Client: My target is a FeoA-like domain-containing protein from Actinomycetes, named after a component of ferrous iron transport.

Its sequence is: MNALSLAKAPIGQPLTLVRAEGTPESCRRLSALGIRRGAQVLLMHTTAGGGRVMQVAGSRIALDRSMLGKLFVEPAPCDDDLGGTAA

My starting nanobody is: EVQLLESGGGEVQPGGSLRLSCAASGFTVSKYLMSWYRQAPGKQREWVSVIFPDGITNYAESVKGRFTISRDNAKNTLYLQMSSLRAEDTAVYYCAKIYNRGGRWITYWGQGTLVTVKP

Predicted complex (target, then binder):
């Protein structure tokens, strides 16, 4: 329920994109890069000027502060996958 | 086969300290995002801390300054040093390997170790 701006979300926590704001053209460009509702994203590090590098859809994408403020995320659902089970 | 085995949990008084360990096998801990999560009774599992392959770390705000994530690459083991423990830190703590497959972030969990903070 409580979506966070991607500008404020923690680096290193798996997240799910839940909303993107912007013009239809801006949203189409983001979607072509894999940045769309339901996408799993992870912030890798910051850049100068308040930007961040994000990994999404197998690629690393740098977003400036303005763009980060238009993207909203929630913590990714915690799967109950059992790591380390013998098989 | 990937396995994660947490240990080091127990009972401790408020203000006390505890060090959790996570022995990993089937992969090299320094090559992946490694994380600690916790789950208090009746609550959803929540992220606590991460260490990146390059050694950079981050923490949930609720534990920042009190918990330290680290690893020993020779022992292939992840650690969580906990200090200034509070009642709200009571939870089962899980070691996690986080990796990307086909554009999707996948989390493998250990079995968990119980930490109880009691007066």
């Amino acid at each position: 329920m409580n979506a966070l701006s991607l500008a404020k979300a923690p680096i290193g926590q798996p997240l799910t994109l839940v909303r993107a704001e912007g013009t239809p053209e801006s949203c189409r460009r983001l979607s072509a890069l894999g940045i769309r509702r339901g996408a799993q994203v992870l912030l890798m590090h910051t850049t100068a000027g308040g930007g961040r590098v994000m990994q999404v859809a197998g690629s690393r994408i740098a977003l400036d502060r303005s763009m980060l403020g238009k993207l909203f995320v929630e913590p990714a659902p915690c799967d109950d996958d059992l790591g380390g089970t013998a098989a | 086969e990937v396995q994660l085995l947490e240990s080091g949990g127990g009972e401790v008084q408020p203000g006390g300290s505890l060090r959790l360990s996570c022995a990993a096998s089937g992969f090299t801990v320094s090559k992946y995002l490694m994380s600690w999560y916790r789950q208090a009774p009746g609550k959803q599992r929540e992220w606590v801390s991460v260490i990146f392959p390059d050694g950079i770390t981050n923490y949930a705000e609720s534990v920042k300054g009190r918990f330290t994530i680290s690893r020993d690459n020779a022992k292939n083991t992840l650690y969580l040093q906990m200090s200034s423990l509070r009642a709200e830190d009571t939870a089962v703590y899980y070691c996690a390997k986080i990796y990307n497959r086909g554009g999707r972030w996948i989390t493998y969990w250990g079995q968990g170790t119980l930490v109880t903070v009691k007066p």

How does it sit on the target?

Consultant: Every structure and outcome here comes from computation, with no experiment behind it. Numbering runs sequentially along each chain, not by an antibody scheme.

In the binder's CDR2, F52 lies against target I11, G12, L42 and M44, V50 meets target G12, and N58 hydrogen-bonds to the backbone of target I11. L33 in CDR1 rests on target L42. In CDR3, I98 meets target P14, while W105 covers target strand residues Q40, V41, L42 and Q55, with a backbone hydrogen bond to Q40. Binder Y108 reaches G83 in the target's tail. From the framework, W47 contacts target P10 and Q13, and Y37, R45 and W109 gather around target C78.

This is our template until a mutant outperforms it and takes its place.

Client: What does the binder mutation F52W do?

Consultant: It is predicted to bind far worse. Phenylalanine sits between the target's I11–G12 loop and strand residues L42 and M44, but with tryptophan the nanobody cannot be placed reliably. The larger double ring may not fit that space.

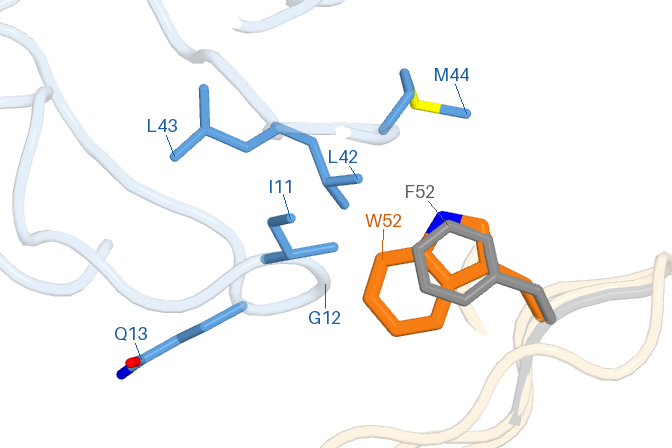
F52W laid onto the template's pose, with the old side chain gray, the new one orange, and target residues including I11, G12, L42 and M44 blue. Only one of the repeated predictions is pictured each time, with dashes for its possible hydrogen bonds; only those that persist from model to model count as bonds in the text.

Client: And R104L, in CDR3?

Consultant: Predicted affinity is about the same. Arginine only grazes target Q40, as does leucine, so the positive charge seems to contribute little here.

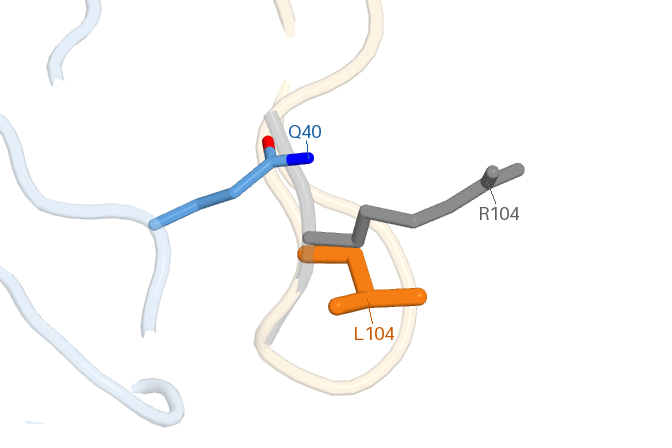
R104L beside target Q40.

Client: How does F52K fare?

Consultant: The calculation strongly disfavors it. The ring's contacts with target I11, G12, L42 and M44 give way to an uncertain binding arrangement. A charged lysine is probably costly to bury against this largely nonpolar patch.

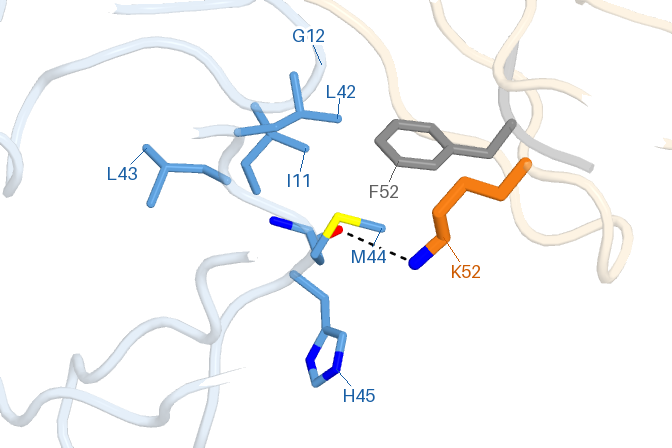
F52K with target I11, G12 and L42 through H45.

Client: What about N58P, in CDR2?

Consultant: This mutant underperforms in silico. Asparagine hydrogen-bonds to the backbone of target I11, whereas the proline mutant has no dependable placement. Proline cannot donate a hydrogen bond and also constrains the binder's backbone, and either could matter.

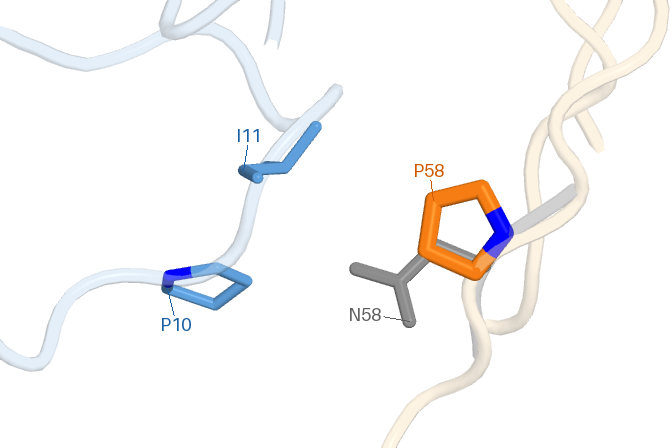
N58P overlaid on the template's pose, near target P10 and I11.

Client: What happens with R104K?

Consultant: The modelled interaction is essentially unchanged. Lysine keeps the charge and settles more closely against target Q40 than arginine does, but that contact brings no evident advantage.

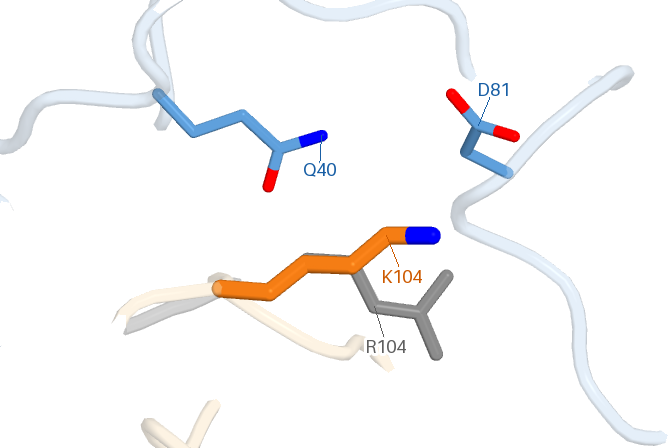
R104K with target Q40 and D81.

Client: And its CDR3 neighbor, G103R?

Consultant: The calculation has no real preference. Glycine skims target loop residues A57 and G58, and arginine leans on A57. There appears to be room for a long side chain, with little reward. The starting design remains the template.

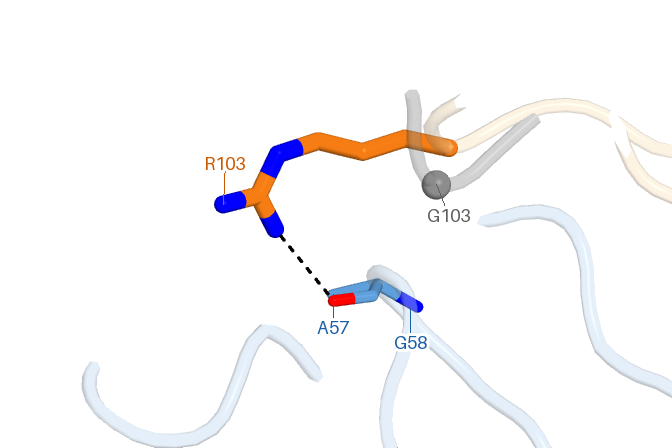
G103R next to target A57 and G58.

Client: What does I56R do in CDR2?

Consultant: It is predicted to bind far better and becomes the template. Isoleucine has no lasting contact with the target, while arginine hydrogen-bonds to the backbone of target M44. Its length and hydrogen-bond donors plausibly let it reach an available carbonyl on that strand. Elsewhere, binder W105 gains a hydrogen bond to the backbone of target Q55.

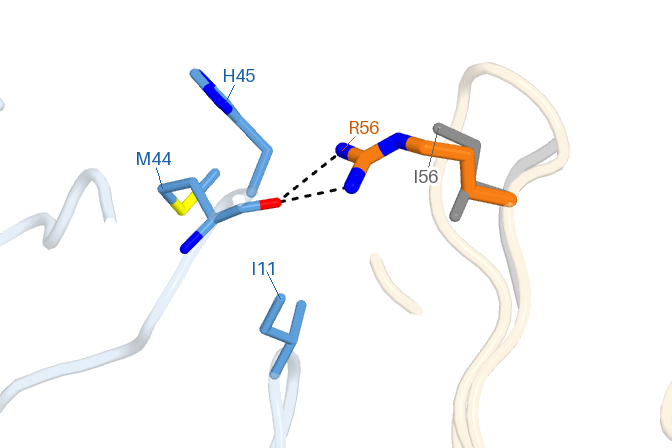
I56R with target I11, M44 and H45.

Client: With that template, what about R56N?

Consultant: Predicted affinity is lower. The bond to target M44 disappears and asparagine finds no steady partner, although binder F52 picks up contact with target L42. Asparagine can donate hydrogen bonds too, but is probably too short here. R56 stays.

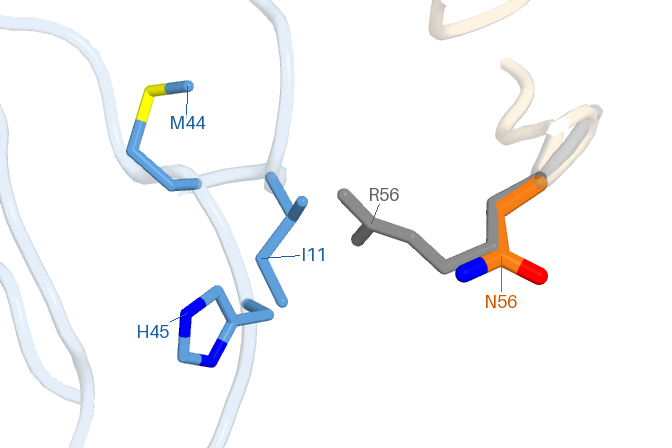
R56N near target I11, M44 and H45.

Client: How does W105F, in CDR3, compare?

Consultant: It comes out about level in silico. Phenylalanine still covers target Q40, V41 and L42 and keeps the backbone hydrogen bond to Q40. It gives up the contacts with target Q55, which suggests that a smaller ring does the essential work.

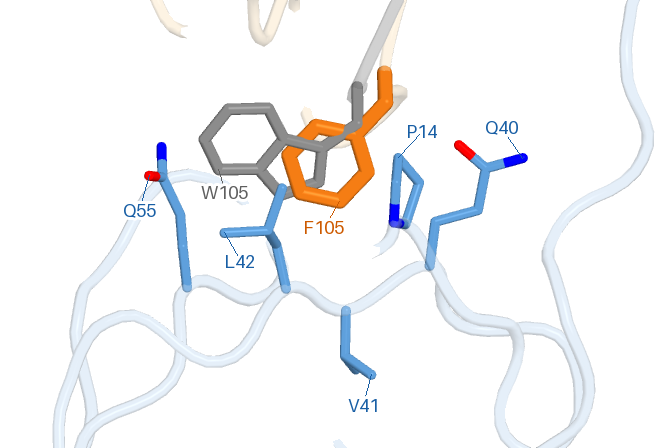
W105F among target P14, Q40, V41, L42 and Q55.

Client: What is the prediction for F52Q?

Consultant: The modelled interaction gets much weaker. In this template phenylalanine rests against target I11, G12 and M44, and with glutamine no convincing complex emerges. Glutamine is uncharged, so avoiding a charge is apparently not enough to suit this patch.

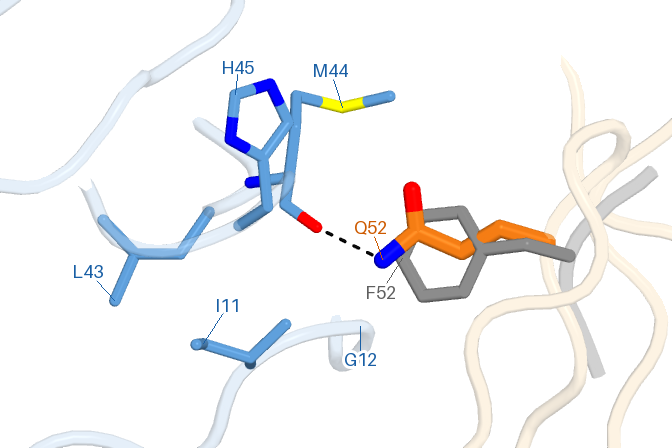
F52Q with target I11, G12, L43, M44 and H45.

Client: And R56L?

Consultant: That mutant is predicted to bind far worse. Leucine merely brushes target I11, and its side chain cannot replace arginine's hydrogen bond to target M44. Binder W105 also loses its bond to the backbone of target Q55. As with the original isoleucine, a nonpolar group seems to offer little here.

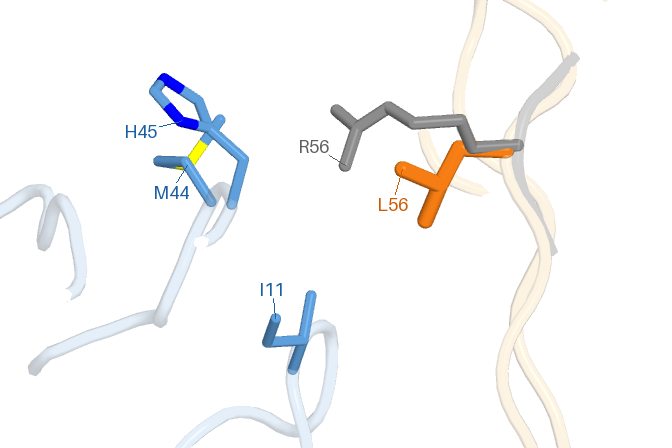
R56L beside target I11, M44 and H45.

Client: What comes of I106R, in CDR3?

Consultant: Predicted affinity hardly moves. Isoleucine's contact with target T85 is exchanged for glancing contacts with target D81, L82 and G83, and binder W105 loses its bond to the backbone of target Q55. Although D81 is acidic, no salt bridge appears.

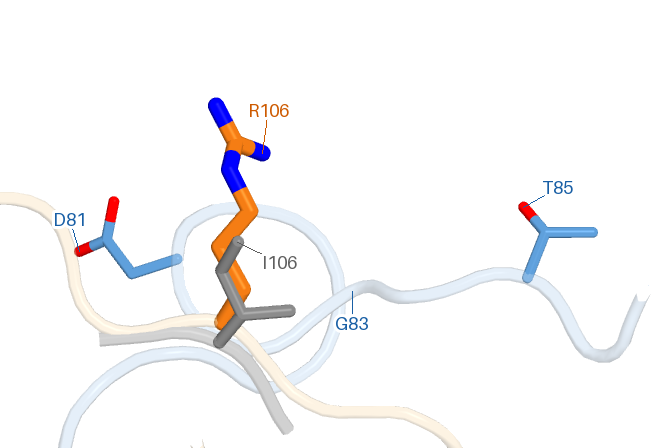
I106R with target D81, G83 and T85.

Client: How about W105Y?

Consultant: It is neither favored nor disfavored by the calculation. Tyrosine keeps the contacts with target Q40, V41 and L42, including the backbone hydrogen bond, and trades target Q55 for P14. Binder W109 also gains contact with target D81. All three aromatic residues seem to serve on this strand.

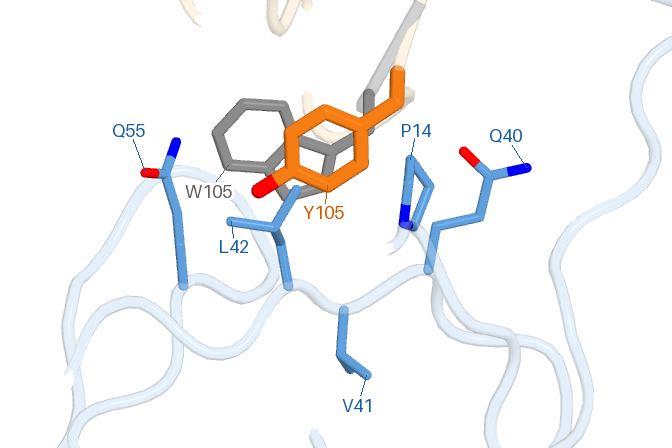
W105Y against target P14, Q40, V41, L42 and Q55.

Client: What does V50H do in CDR2?

Consultant: It underperforms by a wide margin in silico. Valine sits against target G12, and with histidine the nanobody's position becomes uncertain. Because glycine lets a partner come close to the backbone, there may be no room for a bigger, more polar ring.

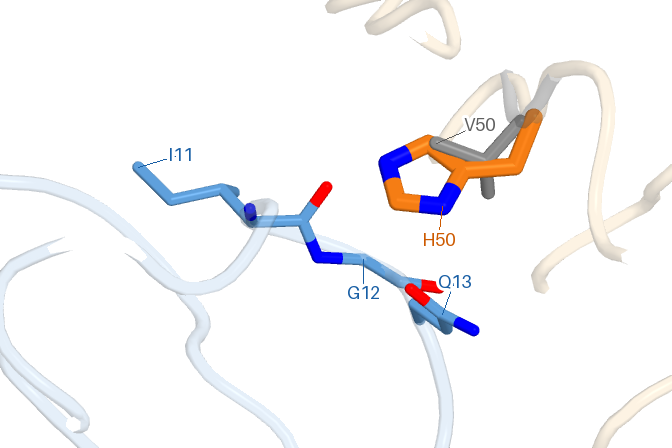
V50H laid onto the template's pose, by target I11, G12 and Q13.

Client: And N100E, in CDR3?

Consultant: The modelled interaction gets stronger, so E100 joins R56 in the template. Asparagine scarcely reaches target Q55. Glutamate lies against it, hydrogen-bonds to it, and also bonds to the backbone of target G58. The extra carbon probably brings its carboxylate within reach of those donors.

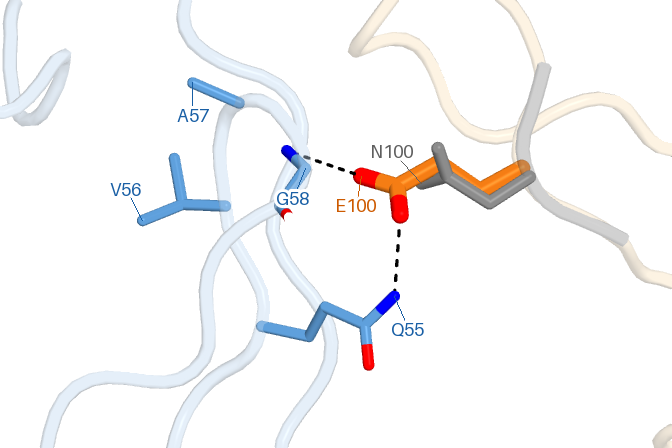
N100E with target Q55, V56, A57 and G58.

Client: Where does F52M land?

Consultant: It is predicted to bind worse. Methionine keeps the contact with target M44 but loses target I11 and G12. A flexible nonpolar chain suits the chemistry, yet apparently cannot span loop and strand as the flat phenyl ring does.

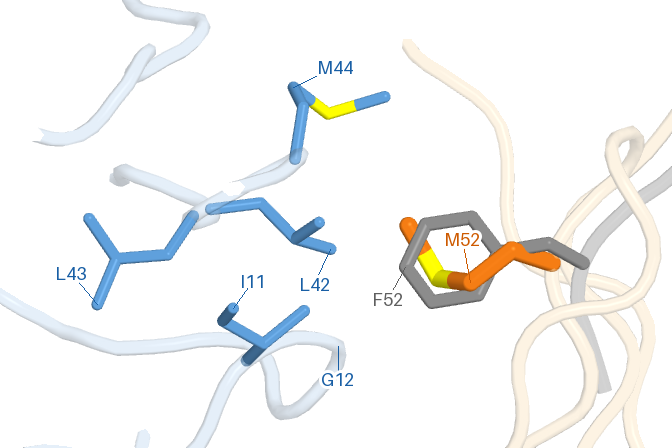
F52M among target I11, G12, L42, L43 and M44.

Client: What about Y108W, in CDR3?

Consultant: The two perform alike in silico. Tyrosine lies along target L82, G83 and G84 and hydrogen-bonds to the backbone of G83. Tryptophan contacts just the two glycines and lacks that bond, so the bond looks dispensable. The template keeps Y108.

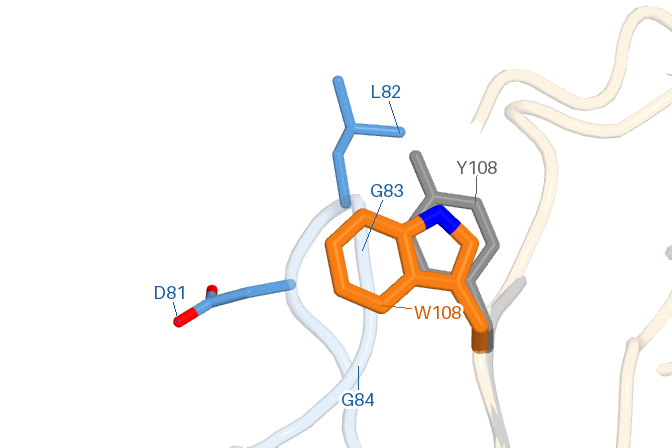
Y108W alongside target D81, L82, G83 and G84.

Client: And next door, T107H?

Consultant: Predicted affinity is higher, and H107 is carried forward. Threonine only grazes target D81, whereas histidine rests on target P14, and rings often sit well against proline. Other contacts shift too. Binder E100 gains a bond to the backbone of target A57, binder R104 meets target Q40, and binder W105 reaches P14. Meanwhile, target Q55 loses its close packing with E100 and its backbone bond to W105. The benefit may therefore come partly from CDR3 settling differently.

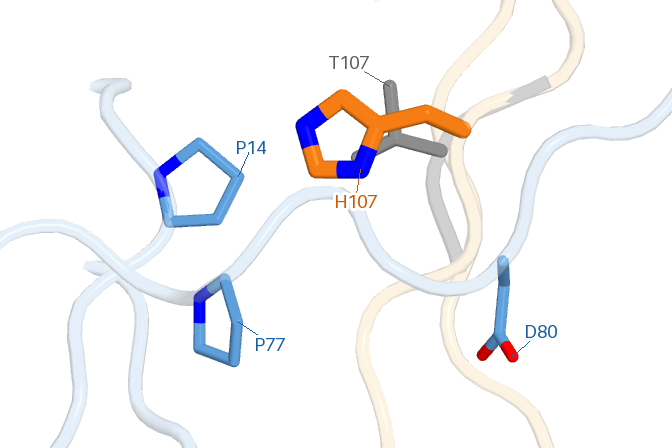
T107H with target P14, P77 and D80.

Client: What does Y99E do in the same loop?

Consultant: It is predicted to bind about as well as the template, which keeps Y99. Tyrosine has only a faint contact with target L82, and glutamate has no consistent one. Binder W109 gains a hydrogen bond to the backbone of target C78, without a net benefit.

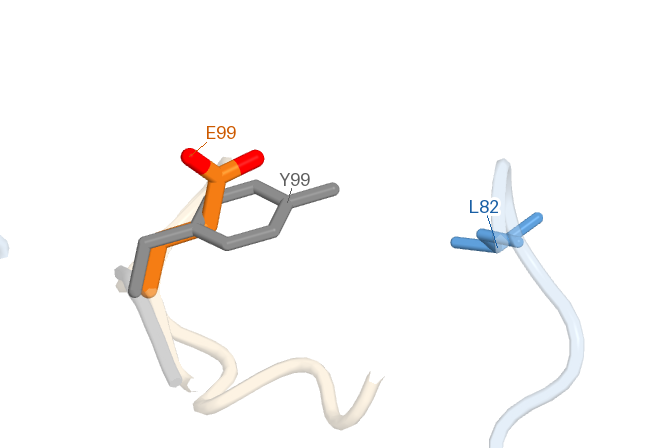
Y99E near target L82.

Client: Which design ranks highest overall?

Consultant: The one carrying I56R, N100E and T107H. It is predicted to bind far better than the start, and its interface is modelled with confidence.

Its sequence is: EVQLLESGGGEVQPGGSLRLSCAASGFTVSKYLMSWYRQAPGKQREWVSVIFPDGRTNYAESVKGRFTISRDNAKNTLYLQMSSLRAEDTAVYYCAKIYERGGRWIHYWGQGTLVTVKP

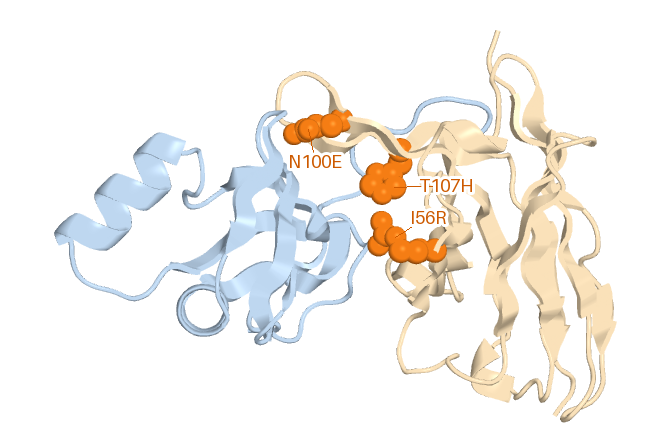
The whole final complex, with the target pale blue, the binder pale orange, and the side chains of R56, E100 and H107 as orange spheres.

Client: So what does this target want from a binder?

Consultant: The predictions favor a closely fitted nonpolar center, with the binder's F52 between the target's I11–G12 loop and L42–M44 strand, and a small V50 against target G12. Around it, they favor polar side chains that reach the target's backbone: binder N58 to I11, the long donor R56 to M44, and the acceptor E100 to A57 and G58, with a further bond to target Q55. They also favor histidine at binder position 107, against target P14. At binder position 105, tryptophan, phenylalanine and tyrosine cover the target's Q40–L42 strand about equally well.

The changes to avoid in the binder, by these calculations, are a larger, polar or flexible replacement at 52, histidine at 50, proline at 58, and a shorter or nonpolar side chain at 56. The mutations at 99, 103, 104, 106 and 108 make little predicted difference, so those positions look the most open to variation.